Engineer: The target is a DUF3846 domain-containing protein from Eubacteriales, possibly just one domain of it: MSKIKVLVVEPNRNPYVKEIRPTLKEEQKIVGGLIEPVDLDENGEIVLICNEKGKVNRMQPNRYVPQIEDTVFGTFFLCGGEGEDFSSLSGQQIFYFRNYFAVGNPLDIGKGRSSCR

The starting design is an 89-residue minibinder: SAERDRLLAELEARIRELIDRIFRAATGPDEKLGRESIYILKAVADSGDPKQVSRAFDQLRRRLRGTPLRPIVDEISRASSAVIEALLA

Folding the sequences together gives this model.
């Protein structure tokens, strides 16, 4: 099974690219539980994968995601969608979302963090 | 064991049936939820883990509430309960 390039977004950390095999084991390892995939666009070109119980399990709030009008809790990752399969993000998609989810992005309104550390 | 392998094959077959039925039924406004559901089902079918399958069915029943896709999941989940129980025993 070929590896795909995904973008991992951890709370209060800059996103990073990771190559994974698109298996439940590797996907669950990233999100810390059973996956909840959500298409970010009408055509399923970009898929957000998060923990299906992130809010219930009181995981750390991570990012507000306008495309789904919701805050994602816990670590999530982005991948491509090709039909009903996960696929690699393109370099352009990685560039866009790495900047969009960068810590301290001026457009990230309402996000709190500790002033000490 | 041969019995466990047979039960796992049966469970996978039911998940593949569910995938096919969701794919055919998920049209128009239900298309997005259908794709999202199939991502989950493919992942758990490939895992060979009946506990993850049971959790996926529970998740899908919640996500598909109020849609024409929900009765399909209910039917297959019900039909799969004996196999899942045997695998978890």
């Amino acid at each position: 099974m070929s590896k795909i390039k995904v973008l991992v977004v951890e709370p209060n950390r800059n996103p990073y690219v990771k190559e994974i095999r698109p298996t439940l084991k590797e996907e669950q390892k990233i999100v810390g539980g059973l996956i909840e995939p959500v298409d970010l666009d009408e055509n399923g070109e970009i898929v957000l994968i998060c923990n299906e119980k992130g809010k219930v399990n009181r995981m750390q709030p991570n990012r507000y995601v306008p495309q789904i009008e919701d805050t994602v809790f816990g670590t999530f990752f982005l991948c491509g969608g090709e039909g009903e399969d996960f696929s690699s993000l393109s370099g352009q998609q990685i560039f866009y979302f790495r900047n969009y989810f960068a810590v301290g992005n001026p457009l990230d309104i309402g996000k709190g963090r500790s002033s000490c550390r | 064991s041969a019995e466990r392998d047979r039960l796992l094959a049966e469970l996978e077959a039911r998940i593949r049936e569910l995938i096919d039925r969701i794919f055919r039924a998920a049209t128009g406004p239900d298309e997005k939820l259908g794709r999202e559901s199939i991502y989950i089902l493919k992942a758990v079918a490939d895992s060979g883990d009946p506990k993850q399958v049971s959790r996926a069915f529970d998740q899908l029943r919640r996500r598909l509430r109020g849609t024409p896709l929900r009765p399909i999941v209910d039917e297959i989940s019900r039909a799969s309960s004996a196999v899942i129980e045997a695998l978890l025993a």

How does it sit?

Analyst: Mostly on its second and third helices. Helix 2 lies across the target's P37, V38 and V47 and meets the acidic D39, E84 and D85. Helix 3 reaches the target's L24, L34, I35 and E52. Every structure and outcome here is computed, with nothing measured at the bench. Each variant is compared with the reference, the best design so far.

Engineer: The binder's K42, in helix 2, rests against the target's E84 and forms a salt bridge with D85. Is the K42→A variant a weaker or stronger partner?

Analyst: Much weaker, by prediction, with no reliable docking arrangement. Alanine has neither the reach nor the charge to engage that acidic pair, which probably explains the loss.

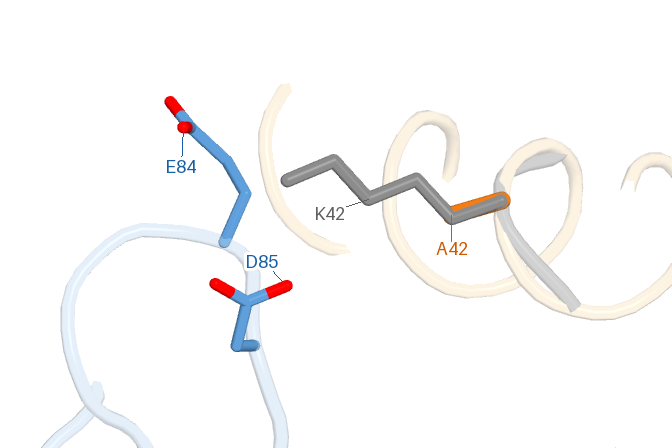
K42→A overlaid on the earlier design's pose near E84 and D85, with the old side chain gray, the new one orange and target residues blue. In every panel, a dashed line is a polar contact in that particular model; a bond that most other predictions lack is treated as absent in the text.

Engineer: The binder's Q59, in helix 3, hydrogen-bonds to the backbone of target I35 and touches E52. Could Q59→D boost binding?

Analyst: No, predicted binding falls. Aspartate still touches E52, but puts like charges together and loses the backbone bond. Either could hurt, despite a new hydrogen bond from binder Q52 to target Q28.

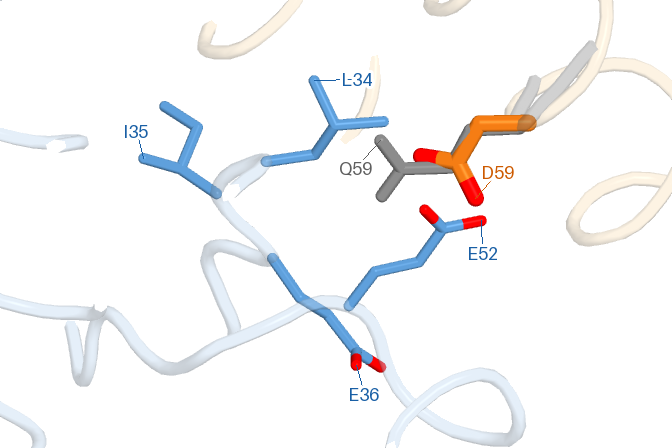
Q59→D with the target's L34, I35, E36 and E52.

Engineer: The binder's Y39, in helix 2, lies against the target's P37, V47, E84, D85 and F86. Would you label Y39→F a gain, a loss or neutral?

Analyst: A predicted loss. Phenylalanine keeps P37, D85 and F86 but loses V47 and E84, while binder Q52 again bonds to target Q28. The hydroxyl seems to help the ring fit this partly greasy, partly polar site.

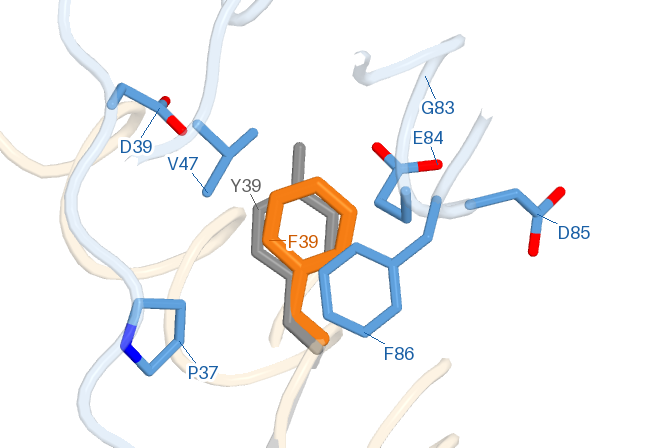
Y39→F among the target's P37, D39, V47, G83, E84, D85 and F86.

Engineer: Back to the binder's K42, beside target E84 and D85. K42→R: keep or toss?

Analyst: Either, as modelled binding is about level, so the reference retains lysine. Arginine forms salt bridges with both acids, and the bond from binder Q52 to target Q28 recurs. Preserving the positive charge appears sufficient in this design.

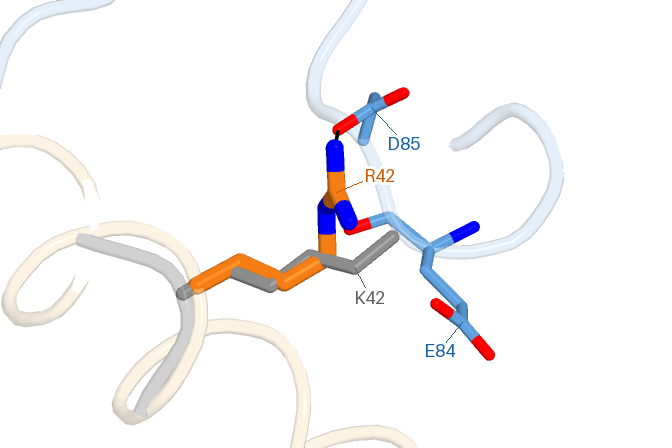
K42→R beside the target's E84 and D85.

Engineer: The binder's Q52, in helix 3, touches the target's L24. Is binding worse or better with Q52→Y?

Analyst: Far better in the prediction, and this becomes the reference. Tyrosine covers the target's L24, Q28 and L34 and hydrogen-bonds to Q28. A broad ring with a polar tip plausibly suits leucines next to a glutamine.

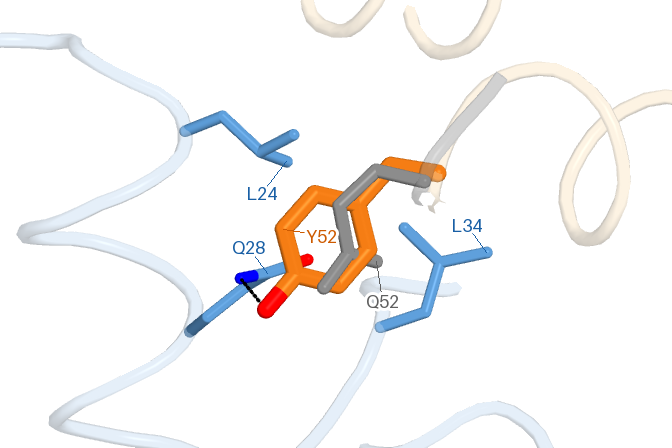
Q52→Y with the target's L24, Q28 and L34.

Engineer: In this reference, the binder's K32 in helix 2 touches target D39 and hydrogen-bonds to its backbone. Should I expect K32→R to leave binding intact or change it?

Analyst: Expect a change, much for the worse. No dependable pose emerges. The charge is unchanged, so perhaps arginine's bulkier head fits poorly, but the contacts don't settle it.

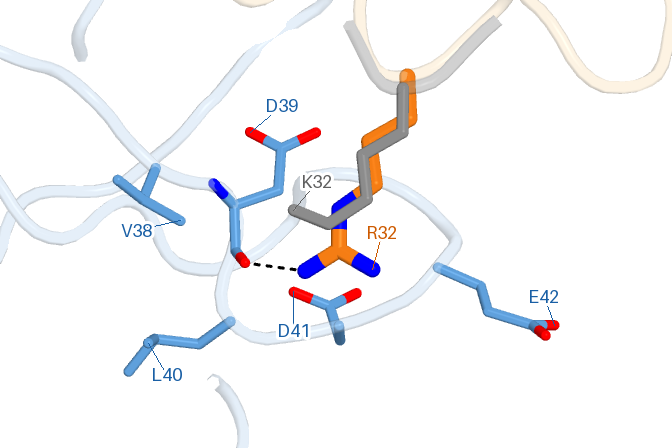
K32→R near the target's V38, D39, L40, D41 and E42.

Engineer: The binder's Y39 now contacts target P37, V47, E84 and F86. Does Y39→R make a weaker or stronger partner?

Analyst: Far weaker, the prediction suggests, and the binder's placement becomes uncertain. Although acids are nearby, a flexible, charged chain is probably a poor substitute for a ring against proline, valine and phenylalanine.

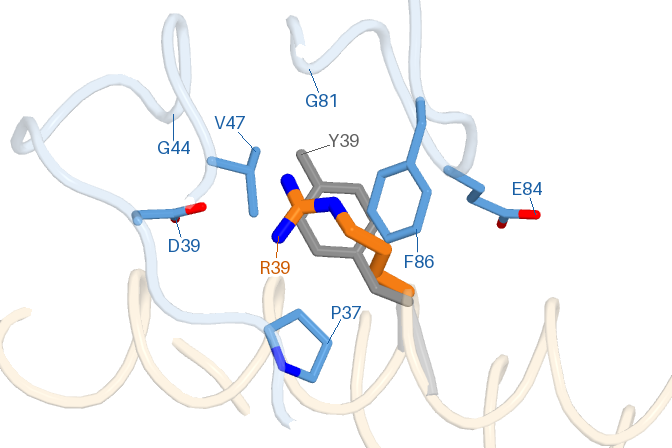
Y39→R overlaid on the earlier pose, with the target's P37, D39, G44, V47, G81, E84 and F86.

Engineer: The binder's R55, in helix 3, leans on target L34 and forms a salt bridge with E52. Could R55→L boost binding?

Analyst: Yes, computed binding improves, and the new reference carries L55 along with Y52. Leucine gives up the salt bridge and only grazes L34, so its own contacts don't explain the gain. Elsewhere, binder F23 meets target E84, and binder Y39 touches D85 and hydrogen-bonds to target D39, while binder E36 leaves P37. Removing arginine may let the interface settle differently.

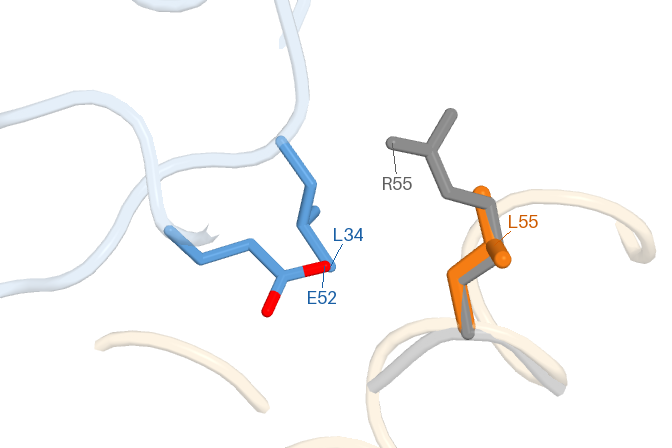
R55→L beside the target's L34 and E52.

Engineer: So binder Y39 now bonds to target D39 and sits against P37, V47, E84, D85 and F86. On this background, is Y39→R a gain, a loss or neutral?

Analyst: A large predicted loss, again without a credible pose. Together with the phenylalanine result, this suggests the site prefers both the ring and its hydroxyl.

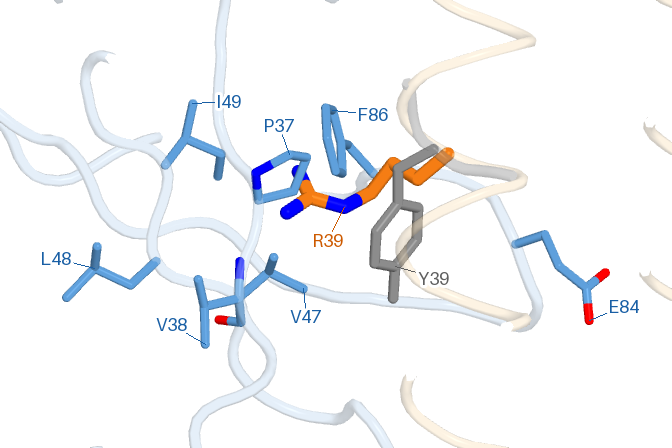
Y39→R overlaid on the earlier pose, with the target's P37, V38, V47, L48, I49, E84 and F86.

Engineer: The binder's I38, in helix 2, touches target E84. I38→A: keep or toss?

Analyst: Either. Predicted binding hardly moves, and I38 stays. Alanine still touches E84, so the extra bulk seems dispensable. Binder E36 regains target P37, and binder Y39 loses its bond to target D39.

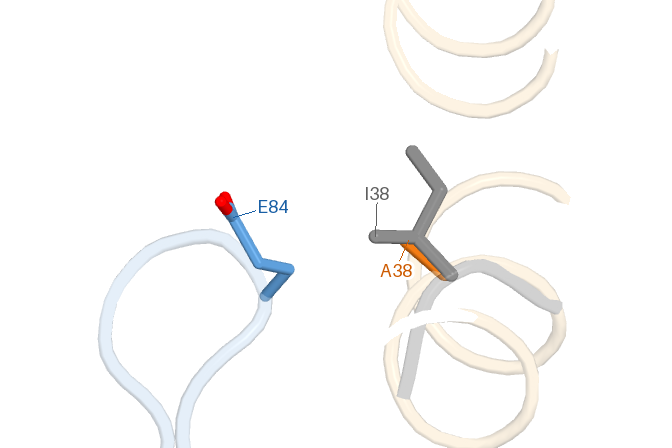
I38→A next to the target's E84.

Engineer: Binder K42 still rests on target E84 and pairs with D85. With Y52 and L55 in place, is binding worse or better with K42→R?

Analyst: Much worse, as modelled. Arginine keeps the D85 salt bridge but loses E84. Binder F23 also leaves E84, and binder Y39 loses its bond to target D39. Binder E36 picks up target P37 and binder R63 pairs with target E36, apparently without compensating. The same edit is neutral in the starting design, so arginine's fit seems to depend on the surrounding interface.

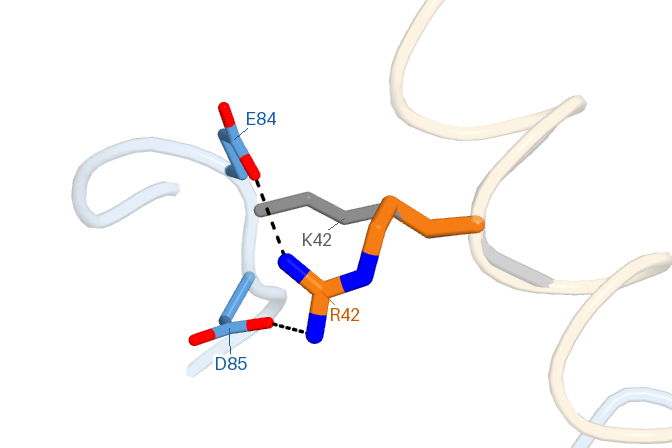
K42→R with the target's E84 and D85.

Engineer: The binder's E36, in helix 2, touches target V38 and hydrogen-bonds to the backbone of D39, close to that residue's like charge. Does E36→D leave binding intact or change it?

Analyst: It changes it sharply for the worse in the prediction, leaving no trustworthy pose. Aspartate is one carbon shorter, so it may miss the backbone bond while keeping the unfavorable charge.

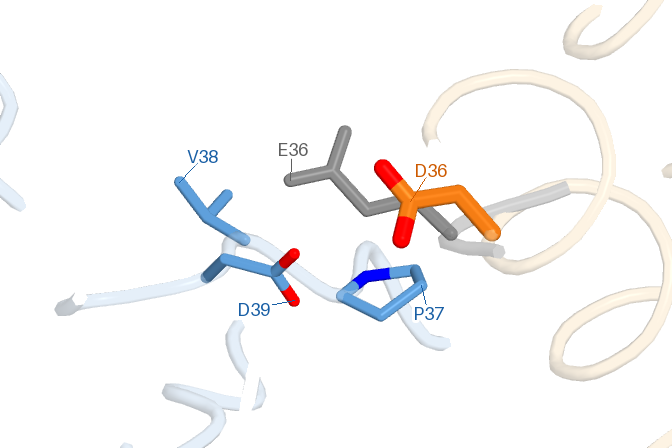
E36→D near the target's P37, V38 and D39.

Engineer: The binder's R35, also in helix 2, forms a salt bridge with target D39 and bonds to the backbone of E42. Is the R35→E variant weaker or stronger?

Analyst: It is predicted to be far weaker, and its docking is unresolved. Reversing the charge likely turns attraction into repulsion beside the target's acidic loop, and removes a hydrogen-bond donor too.

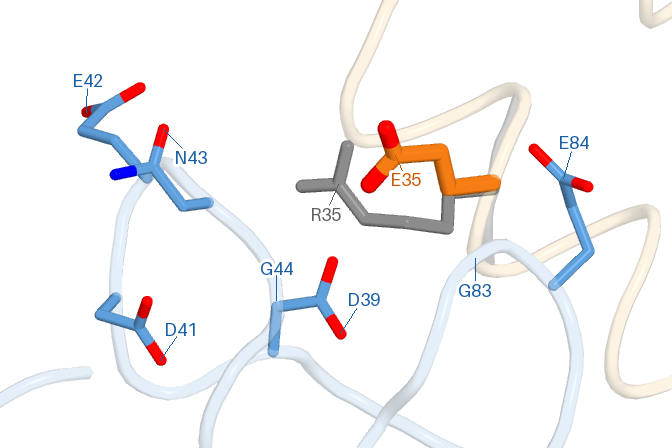
R35→E overlaid on the earlier pose, with the target's D39, D41, E42, N43, G44, G83 and E84.

Engineer: The binder's I40, in helix 2, contacts target P37. Could I40→L boost binding?

Analyst: Yes, predicted binding rises, and L40 joins the reference. Leucine branches farther from the backbone and reaches target L34 and I35 as well as P37, probably filling that hydrophobic patch better.

Other contacts shift too. Binder R16 pairs with target E84, binder D20 comes near that same acid, and binder E36 touches P37. Binder F23 leaves E84, A43 leaves L24, and Y39 loses its bond to target D39.

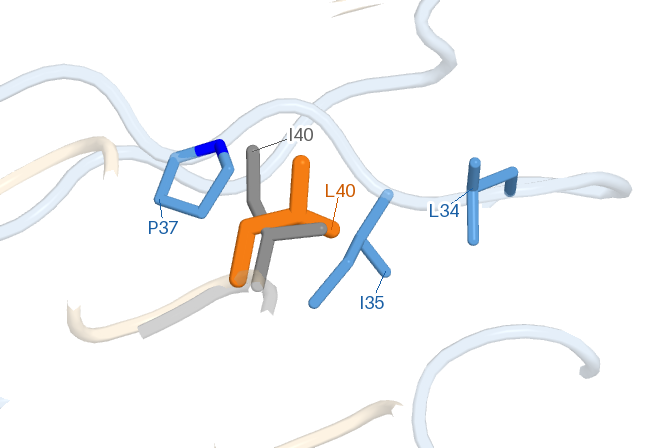
I40→L with the target's L34, I35 and P37.

Engineer: Binder I38 still touches target E84. Is I38→V a gain, a loss or neutral?

Analyst: Neutral by prediction, so the reference stands. Valine keeps the contact, while binder F23 meets target E84 and binder R35 meets G44. As with alanine, a smaller side chain seems adequate.

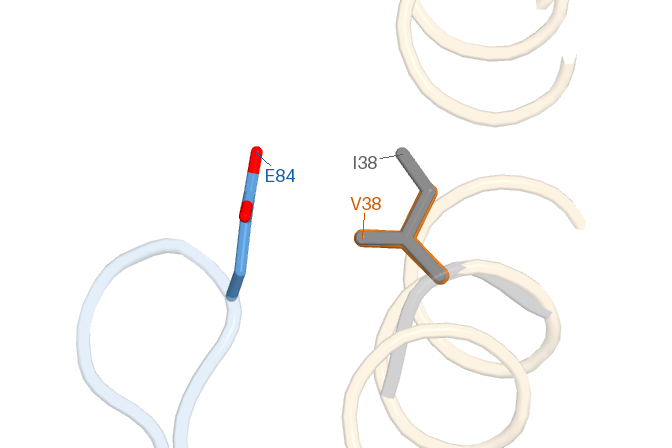
I38→V beside the target's E84.

Engineer: The binder's L55 only brushes target L34. L55→G: keep or toss?

Analyst: Either, since expected binding is about the same, and L55 stays. Glycine makes only marginal contact with target L34 and E52. Binder R16 and D20 both lose their interactions with E84. This supports the idea that the earlier gain comes from removing arginine more than from adding leucine.

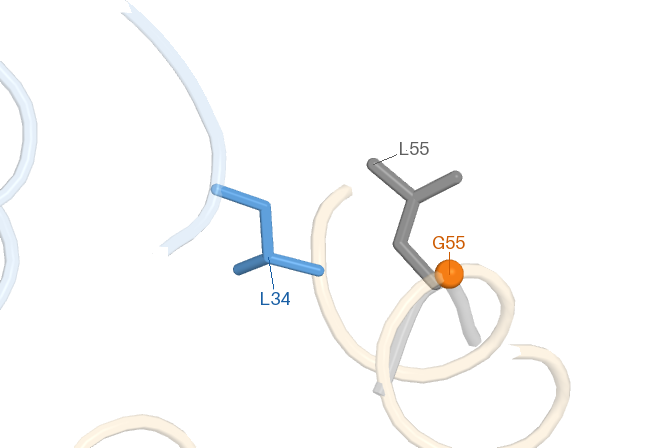
L55→G near the target's L34.

Engineer: Which design is best overall?

Analyst: The one carrying Q52→Y, R55→L and I40→L. It is predicted to bind far better than the start, with a confidently modelled interface: SAERDRLLAELEARIRELIDRIFRAATGPDEKLGRESIYLLKAVADSGDPKYVSLAFDQLRRRLRGTPLRPIVDEISRASSAVIEALLA

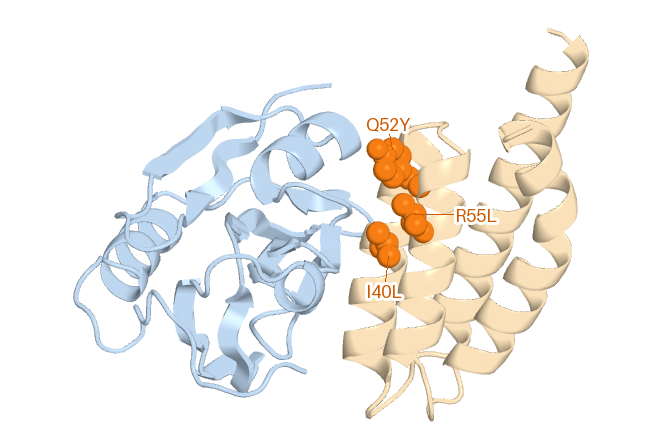
The whole final complex, with the target pale blue, the binder pale orange and side chains that differ from the start as orange spheres.

Engineer: What does this target want from a binder?

Analyst: The predictions favor well-fitted hydrophobic contacts bordered by polar ones. On the binder, that means tyrosine at 39 against the target's P37, V47 and F86, leucine at 40 over L34, I35 and P37, and tyrosine at 52 against L24 and Q28.

They also favor binder K32 and R35 facing target D39, K42 facing E84 and D85, and the full length of E36 and Q59 for bonding to the target's backbone. Binder position 38 tolerates smaller side chains, and 55 does about as well with glycine as with leucine.

They argue against acids at binder 35 or 59, alanine at 42, arginine at 55, and phenylalanine or arginine at 39. Preserving charge is no guarantee either: K32→R, E36→D and, on one background, K42→R all sharply reduce predicted binding.